Recognizing a HalOD1 Domain with a Helical Minibinder

The site on the HalOD1 output domain-containing protein from Halohasta posed a problem of mixed chemistry. Aliphatic side chains, hydroxyl groups and backbone atoms lay close together across helices, strands and a glycine-rich loop. A 63-residue minibinder had to cover the greasy parts without leaving polar groups buried and unpaired.

Target sequence: MSHSSNSASDLQSDRGSDDVSYLSDWRMGDSVGTAVVLSVADYTGCHPTDLPLLSTAIDPDALDALLDGPGESVTISFSYAGCELSLSGDGELTIR

Starting binder: NISEEELYKLIKAFLAIIKKMKENGQIDEETLEEMRSSLYDFIADYNPELAEEFEEAVDEILD

Backbone model:
């Protein structure tokens, strides 16, 4: 039993945040797609121009329409540039 | 305050997103369920009939 859970962290309940390596707010940019590309560039240390086109992973206009619209509880998750992103309508952008 | 046109726009955007994910082989059932459920609940608050159409359209893409 070498790995008994030390602190019953219960309660691992909301521990999804332990998997998050990067947190930002996509509302700070001009568009959701711009926020995604800039956040990934910041996370990976690459220049934005060195990243693959966002359109290869997700339709950027559709992403904007969905998240910049009125649905604050809407959540979209996808892989881009080797990163796993999650965005919500309330402005949260996470990379894991 | 949300027009039916805006709801259709959201639906079309979501369908485009999941279609692209399917083309890329990136559909994860847990992720899809979370995304689909969040939009369904939003649409249903304004137009339950349209929420049903949304569900059917998603099913068509996944089949």
């Amino acid at each position: 039993m070498s790995h008994s859970s030390n602190s019953a962290s219960d309660l691992q309940s909301d521990r999804g945040s332990d998997d998050v390596s990067y947190l930002s707010d996509w509302r700070m940019g001009d568009s959701v797609g711009t926020a995604v590309v800039l956040s990934v560039a910041d996370y990976t240390g690459c220049h934005p121009t060195d990243l693959p086109l966002l359109s290869t992973a997700i339709d950027p206009d559709a992403l904007d329409a969905l998240l910049d619209g009125p649905g604050e509880s809407v959540t979209i998750s996808f892989s881009y540039a080797g990163c796993e992103l999650s965005l919500s309508g309330d402005g949260e952008l996470t990379i894991r | 305050n949300i027009s039916e046109e805006e709801l259709y726009k959201l639906i079309k955007a979501f369908l485009a997103i999941i279609k692209k994910m399917k083309e890329n082989g990136q559909i994860d059932e847990e992720t899809l369920e979370e995304m689909r459920s969040s939009l369904y609940d939003f649409i249903a608050d304004y137009n339950p009939e349209l929420a049903e159409e949304f569900e059917e359209a998603v099913d068509e893409i996944l089949d």

The binder's first helix faced target Thr56 through Leu66, its second faced Val74 through Ser77, and both reached Pro70. Structures and outcomes alike came from computation, not experiment. Each mutant was made from, and compared with, the best design so far, called the reference.

The first mutation was Ala13 to Leu, and the reference was predicted to be much the better binder of the two. Ala13 had rested against target Ala62, whereas the mutant could not be placed reliably. The helices probably approached too closely here to admit a branched side chain.

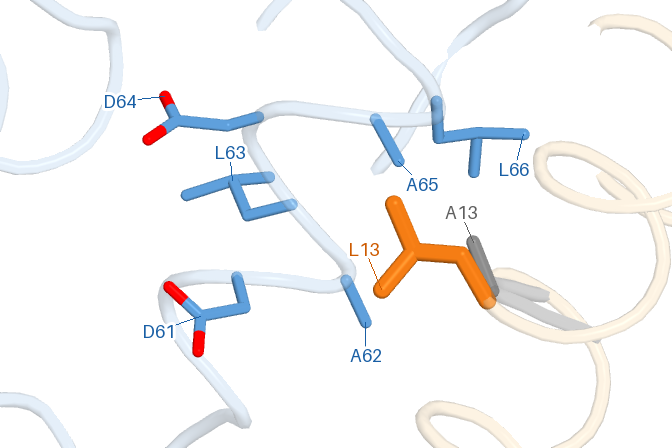
Ala13 to Leu, overlaid on the earlier pose near target Ala62, Ala65 and Leu66, with the old side chain gray, the new one orange and target residues blue. Only one of the repeated predictions is pictured each time, with dashes for its possible hydrogen bonds; the text follows the consensus of the predictions, so the two can differ.

After Tyr8 to Arg, predicted binding improved, and the mutant became the reference. Neither side chain touched the target consistently, so contacts did not explain the gain, although a positive charge might have suited this acidic target from a distance.

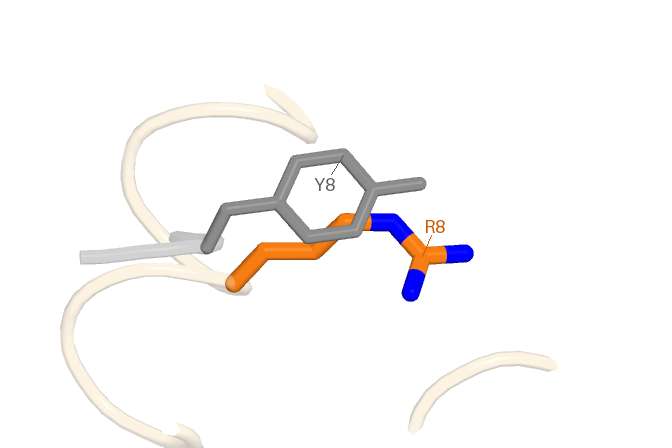
Tyr8 to Arg, with no target residue near enough to draw.

With Ile17 to Gln, the modelled hold on the target loosened greatly. Ile17 had nestled among target Ile58, Ala62 and Ile76, and with glutamine no dependable binding arrangement emerged. An amide in this hydrophobic patch would presumably have shed water without finding replacement hydrogen bonds.

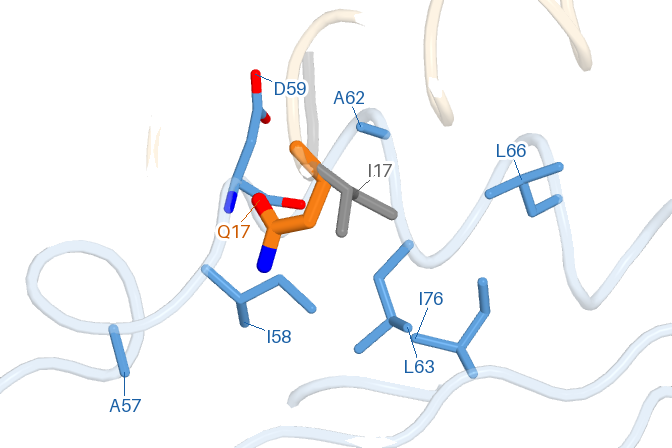
Ile17 to Gln, overlaid on the earlier pose among target Ile58, Ala62 and Ile76.

The binder bearing Ile2 to Pro, Ala16 to Lys and Gln26 to Thr outperformed the reference in the prediction and replaced it. Pro2 kept isoleucine's contact with target Pro70. Lys16 lay against target Ala62, which alanine had only grazed, while Thr26 gave up a faint contact with target Ser79. Lysine's longer reach may have helped, but no mutation could be credited alone.

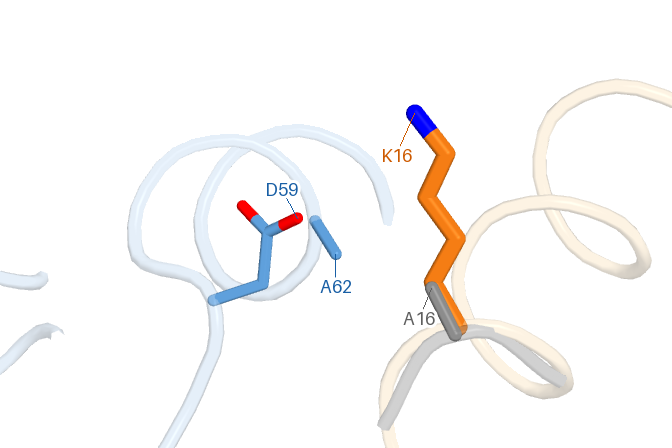
Ala16 to Lys, beside target Asp59 and Ala62.

Between the reference and the Leu10 to Tyr mutant, the better predicted binder was the reference. Leucine had bridged target Leu66 and Pro70; tyrosine kept Pro70 but exchanged Leu66 for Gly69. Binder Leu39 and Phe42 gained contacts while Pro2, Lys20 and Ser38 lost some, suggesting that the interface had shifted to accommodate the ring.

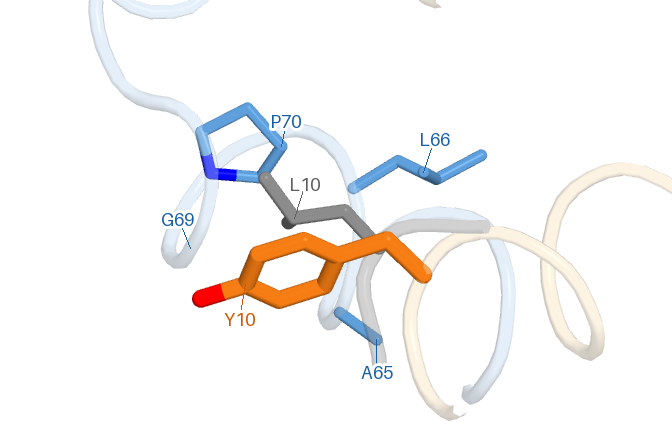
Leu10 to Tyr, near target Leu66, Gly69 and Pro70.

After Ser38 to Asn with Leu39 to Arg, computed binding deteriorated. Ser38 had touched target Val74 and hydrogen-bonded to the backbone of Thr75, whereas Asn38 bonded to the backbone of Ser73. Arg39, replacing a marginally engaged leucine, also bonded to Ser73 and met Val74. These new bonds apparently did not repay the loss of the bond to the strand or the cost of desolvating arginine.

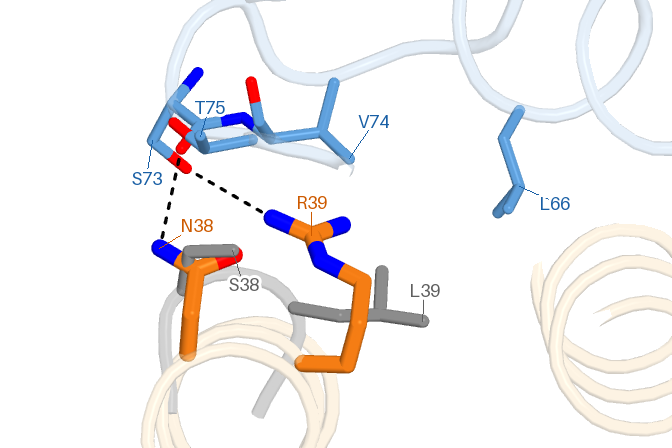
Ser38 to Asn and Leu39 to Arg, near target Ser73, Val74 and Thr75.

With Phe42 to Tyr, the predicted grip slackened. Phenylalanine had covered target Pro70, Gly71 and Val74, but tyrosine touched Pro70 and Ser73, and binder Pro2 lost its own contact with Pro70. The added hydroxyl seemed to unseat the ring from its nonpolar position on the loop.

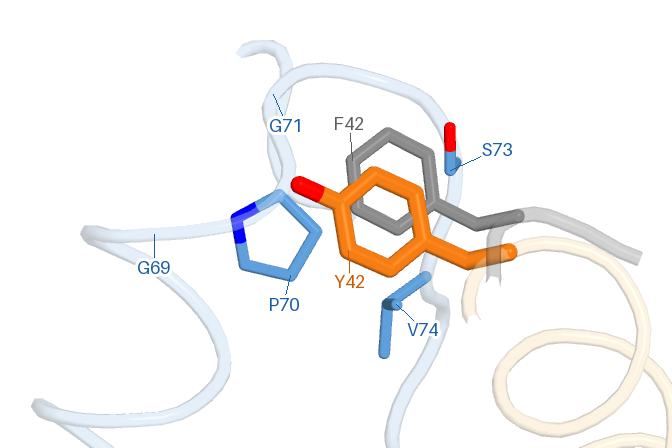
Phe42 to Tyr, beside target Pro70, Gly71, Ser73 and Val74.

The mutant carrying Met21 to Leu and Thr31 to Lys surpassed the reference in computed binding and took its place. Leu21 only brushed target Phe78, against which methionine had rested, and Lys31 maintained threonine's contact with Ser77. Meanwhile binder Ile17 gained contacts with target Leu63, Leu66 and Ile76. The benefit may thus have come from deeper seating of an unchanged residue, though which mutation allowed this was unresolved.

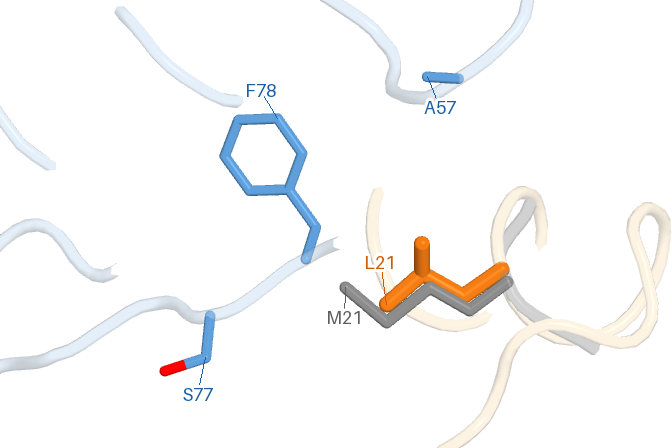
Met21 to Leu, near target Ala57, Ser77 and Phe78.

Against the mutant with Phe14 to His and Lys31 to His, the reference was predicted to bind far better. His14 kept target Leu66 but lost Ile76, and binder Ile17 slipped off Leu66. His31 added target Phe78 to the Ser77 contact. A smaller, polar ring among aliphatic residues at position 14 was the likelier liability, although it was not tested alone.

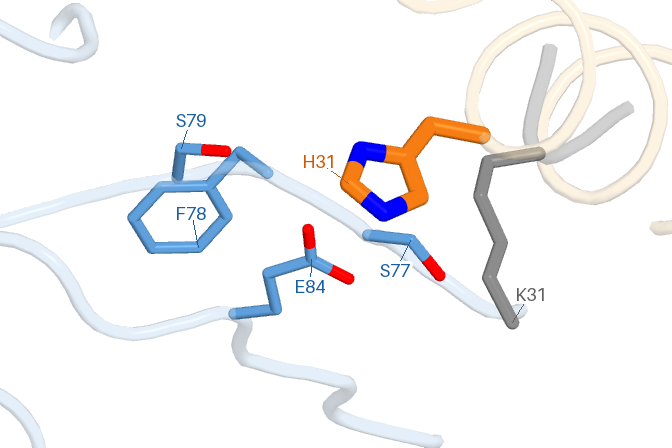
Lys31 to His, near target Ser77 and Phe78.

After Leu10 to Trp, Lys16 to Asn and Ile17 to Phe, predicted binding remained comparable, and the reference was retained. Trp10 kept target Leu66 and Pro70, hydrogen-bonded to the Leu66 backbone and spread over Gly69, Gly71 and Val74. Phe17 stayed in the hydrophobic patch, trading target Ala62 for Phe78, while Asn16 only grazed Ala62. Elsewhere, binder Asn24 gained a bond to the target Ala57 backbone, but Ala13 lost target Ala62 and Phe14 lost Ile76. Gains and losses appeared to cancel.

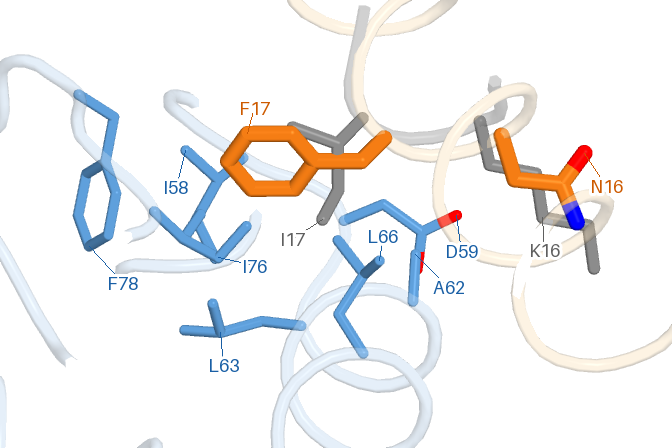
Ile17 to Phe and Lys16 to Asn, near target Ile58, Ala62, Leu66 and Phe78.

With Leu10 to Glu, Ala13 to Asn and Phe14 to Leu, the modelled hold weakened drastically, and the binder's position became uncertain. All three original residues had touched target Leu66. Surrounding that leucine with a carboxylate, an amide and a smaller hydrophobe probably dismantled its nonpolar cover.

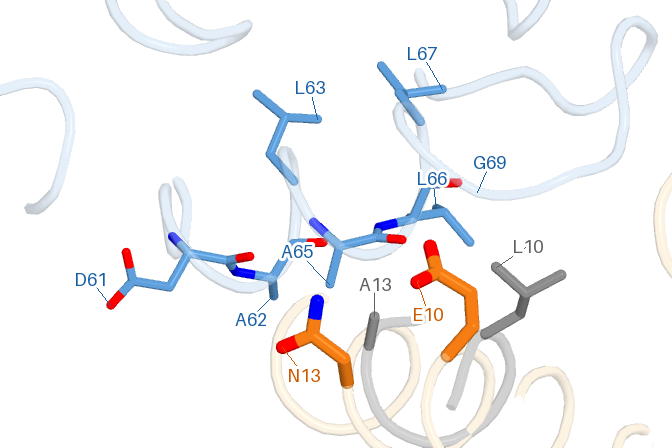
Ala13 to Asn and Leu10 to Glu, overlaid on the earlier pose near target Ala62, Ala65 and Leu66.

The binder bearing Pro2 to Ile, Phe42 to Tyr and Asp63 to Asn underperformed the reference in the prediction. Ile2 still met target Pro70, and binder position 63 stayed clear of the interface. Tyr42 again lost target Val74, while binder Ala13 and Ile17 lost Ala65 and Leu66, respectively. The earlier single mutant made tyrosine the natural suspect.

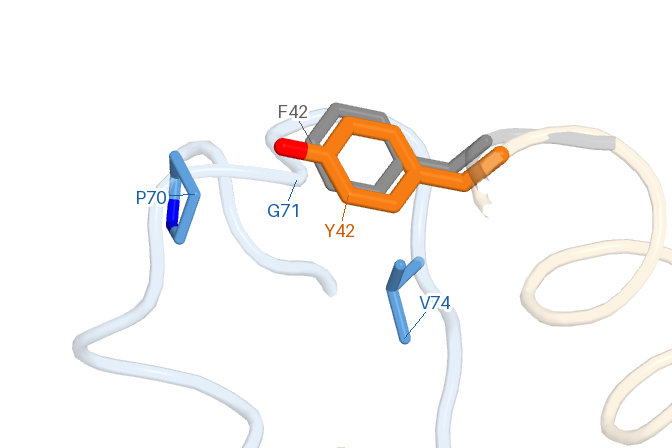
Phe42 to Tyr, beside target Pro70, Gly71 and Val74.

Of the reference and the Asn24 to Phe mutant, the reference was by far the stronger predicted binder. Asparagine had hydrogen-bonded to the backbone of target Thr56. Phenylalanine leaned on Thr56 and Ala57 but could not supply that bond, and binder Lys20 lost target Thr56 and Ile58. This edge of the site seemed to need a polar partner more than added nonpolar surface.

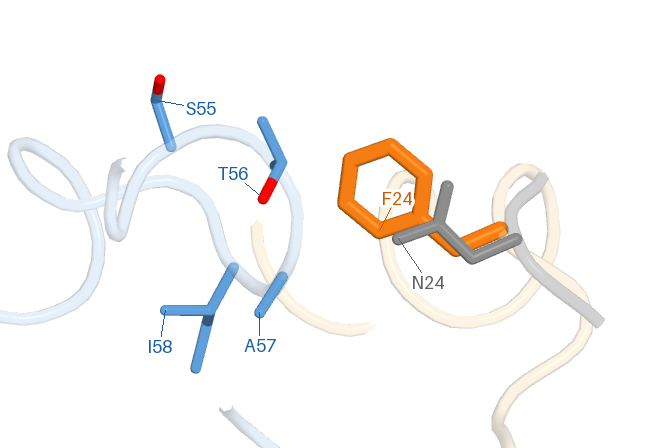
Asn24 to Phe, near target Thr56 and Ala57.

After Pro2 to Tyr with Phe14 to Tyr, computed binding fell sharply. Tyr2 left target Pro70 for Gly69, bonding to its backbone. Tyr14, like histidine before it, kept target Leu66 but lost Ile76, and binder Ile17 lost Leu63 and Ile76. A hydroxyl at position 14 may have disturbed the hydrophobic core, though Tyr2 could have shared the blame.

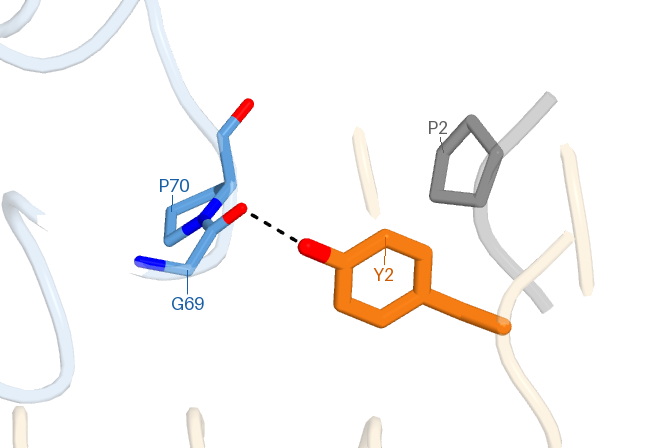
Pro2 to Tyr, beside target Gly69 and Pro70.

With Lys16 to His and Phe42 to His, the predicted hold became much looser. His16 made only glancing contact with target Ala62, His42 kept Gly71 and Val74 but lost Pro70, and binder Ile17 lost target Leu66 and Ile76. Imidazole was plausibly a poorer cover for proline than a phenyl ring, but the two mutations were not separated.

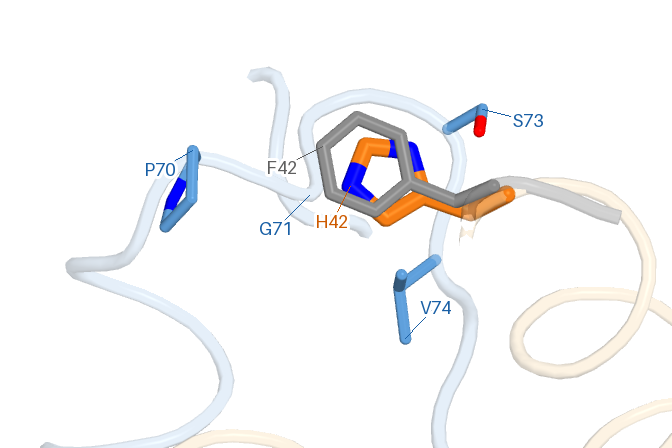
Phe42 to His, beside target Pro70, Gly71 and Val74.

The mutant carrying Leu10 to Ile, Lys31 to Leu and Ser38 to Ala fell far short of the reference in modelled binding. Ile10, like tyrosine earlier, exchanged target Leu66 for Gly69, while Leu31 preserved the Ser77 contact. Ala38, lacking a hydroxyl, lost the bond to target Thr75 along with the Val74 contact. Binder Ile17, Lys20 and Phe42 also shed contacts, so the damage may have had several sources.

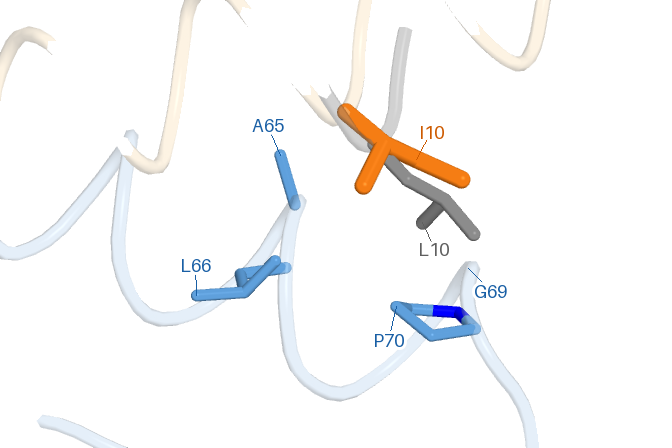
Leu10 to Ile, near target Leu66, Gly69 and Pro70.

The best design overall carried Ile2 to Pro, Tyr8 to Arg, Ala16 to Lys, Met21 to Leu, Gln26 to Thr and Thr31 to Lys. Its interface was modelled with confidence, and it was predicted to bind far better than the starting binder.

Final binder: NPSEEELRKLIKAFLKIIKKLKENGTIDEEKLEEMRSSLYDFIADYNPELAEEFEEAVDEILD

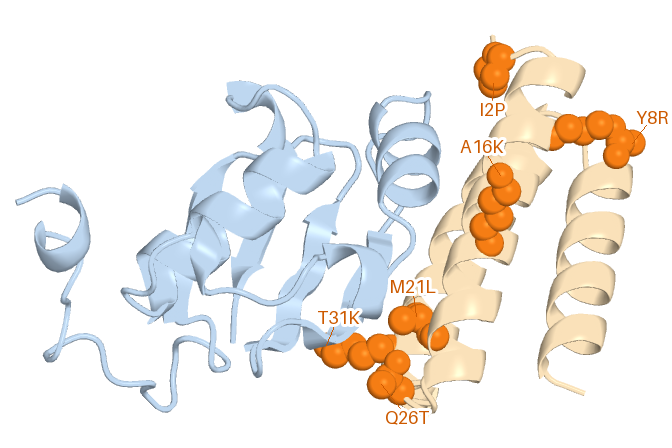
The final complex, with the target pale blue, the binder pale orange and side chains differing from the start as orange spheres.

The predictions favored a hydrophobic core of binder Leu10, Phe14 and Ile17 over target Leu66 and Ile76, with a small Ala13 against the target helix and Phe42 on the Pro70 loop. Trp10 and Phe17 were tolerated in combination but brought no net gain. At the margins, the predictions favored compact polar residues, Asn24 and Ser38, bonded to the backbone of target Thr56 and Thr75. The gains accompanied changes around this core, including Arg8, Lys16 and Lys31, although only Arg8 was tested alone. The designs to avoid were those that crowded position 13, put tyrosine at 10, made 14, 17 or 42 more polar, or gave up either backbone hydrogen bond.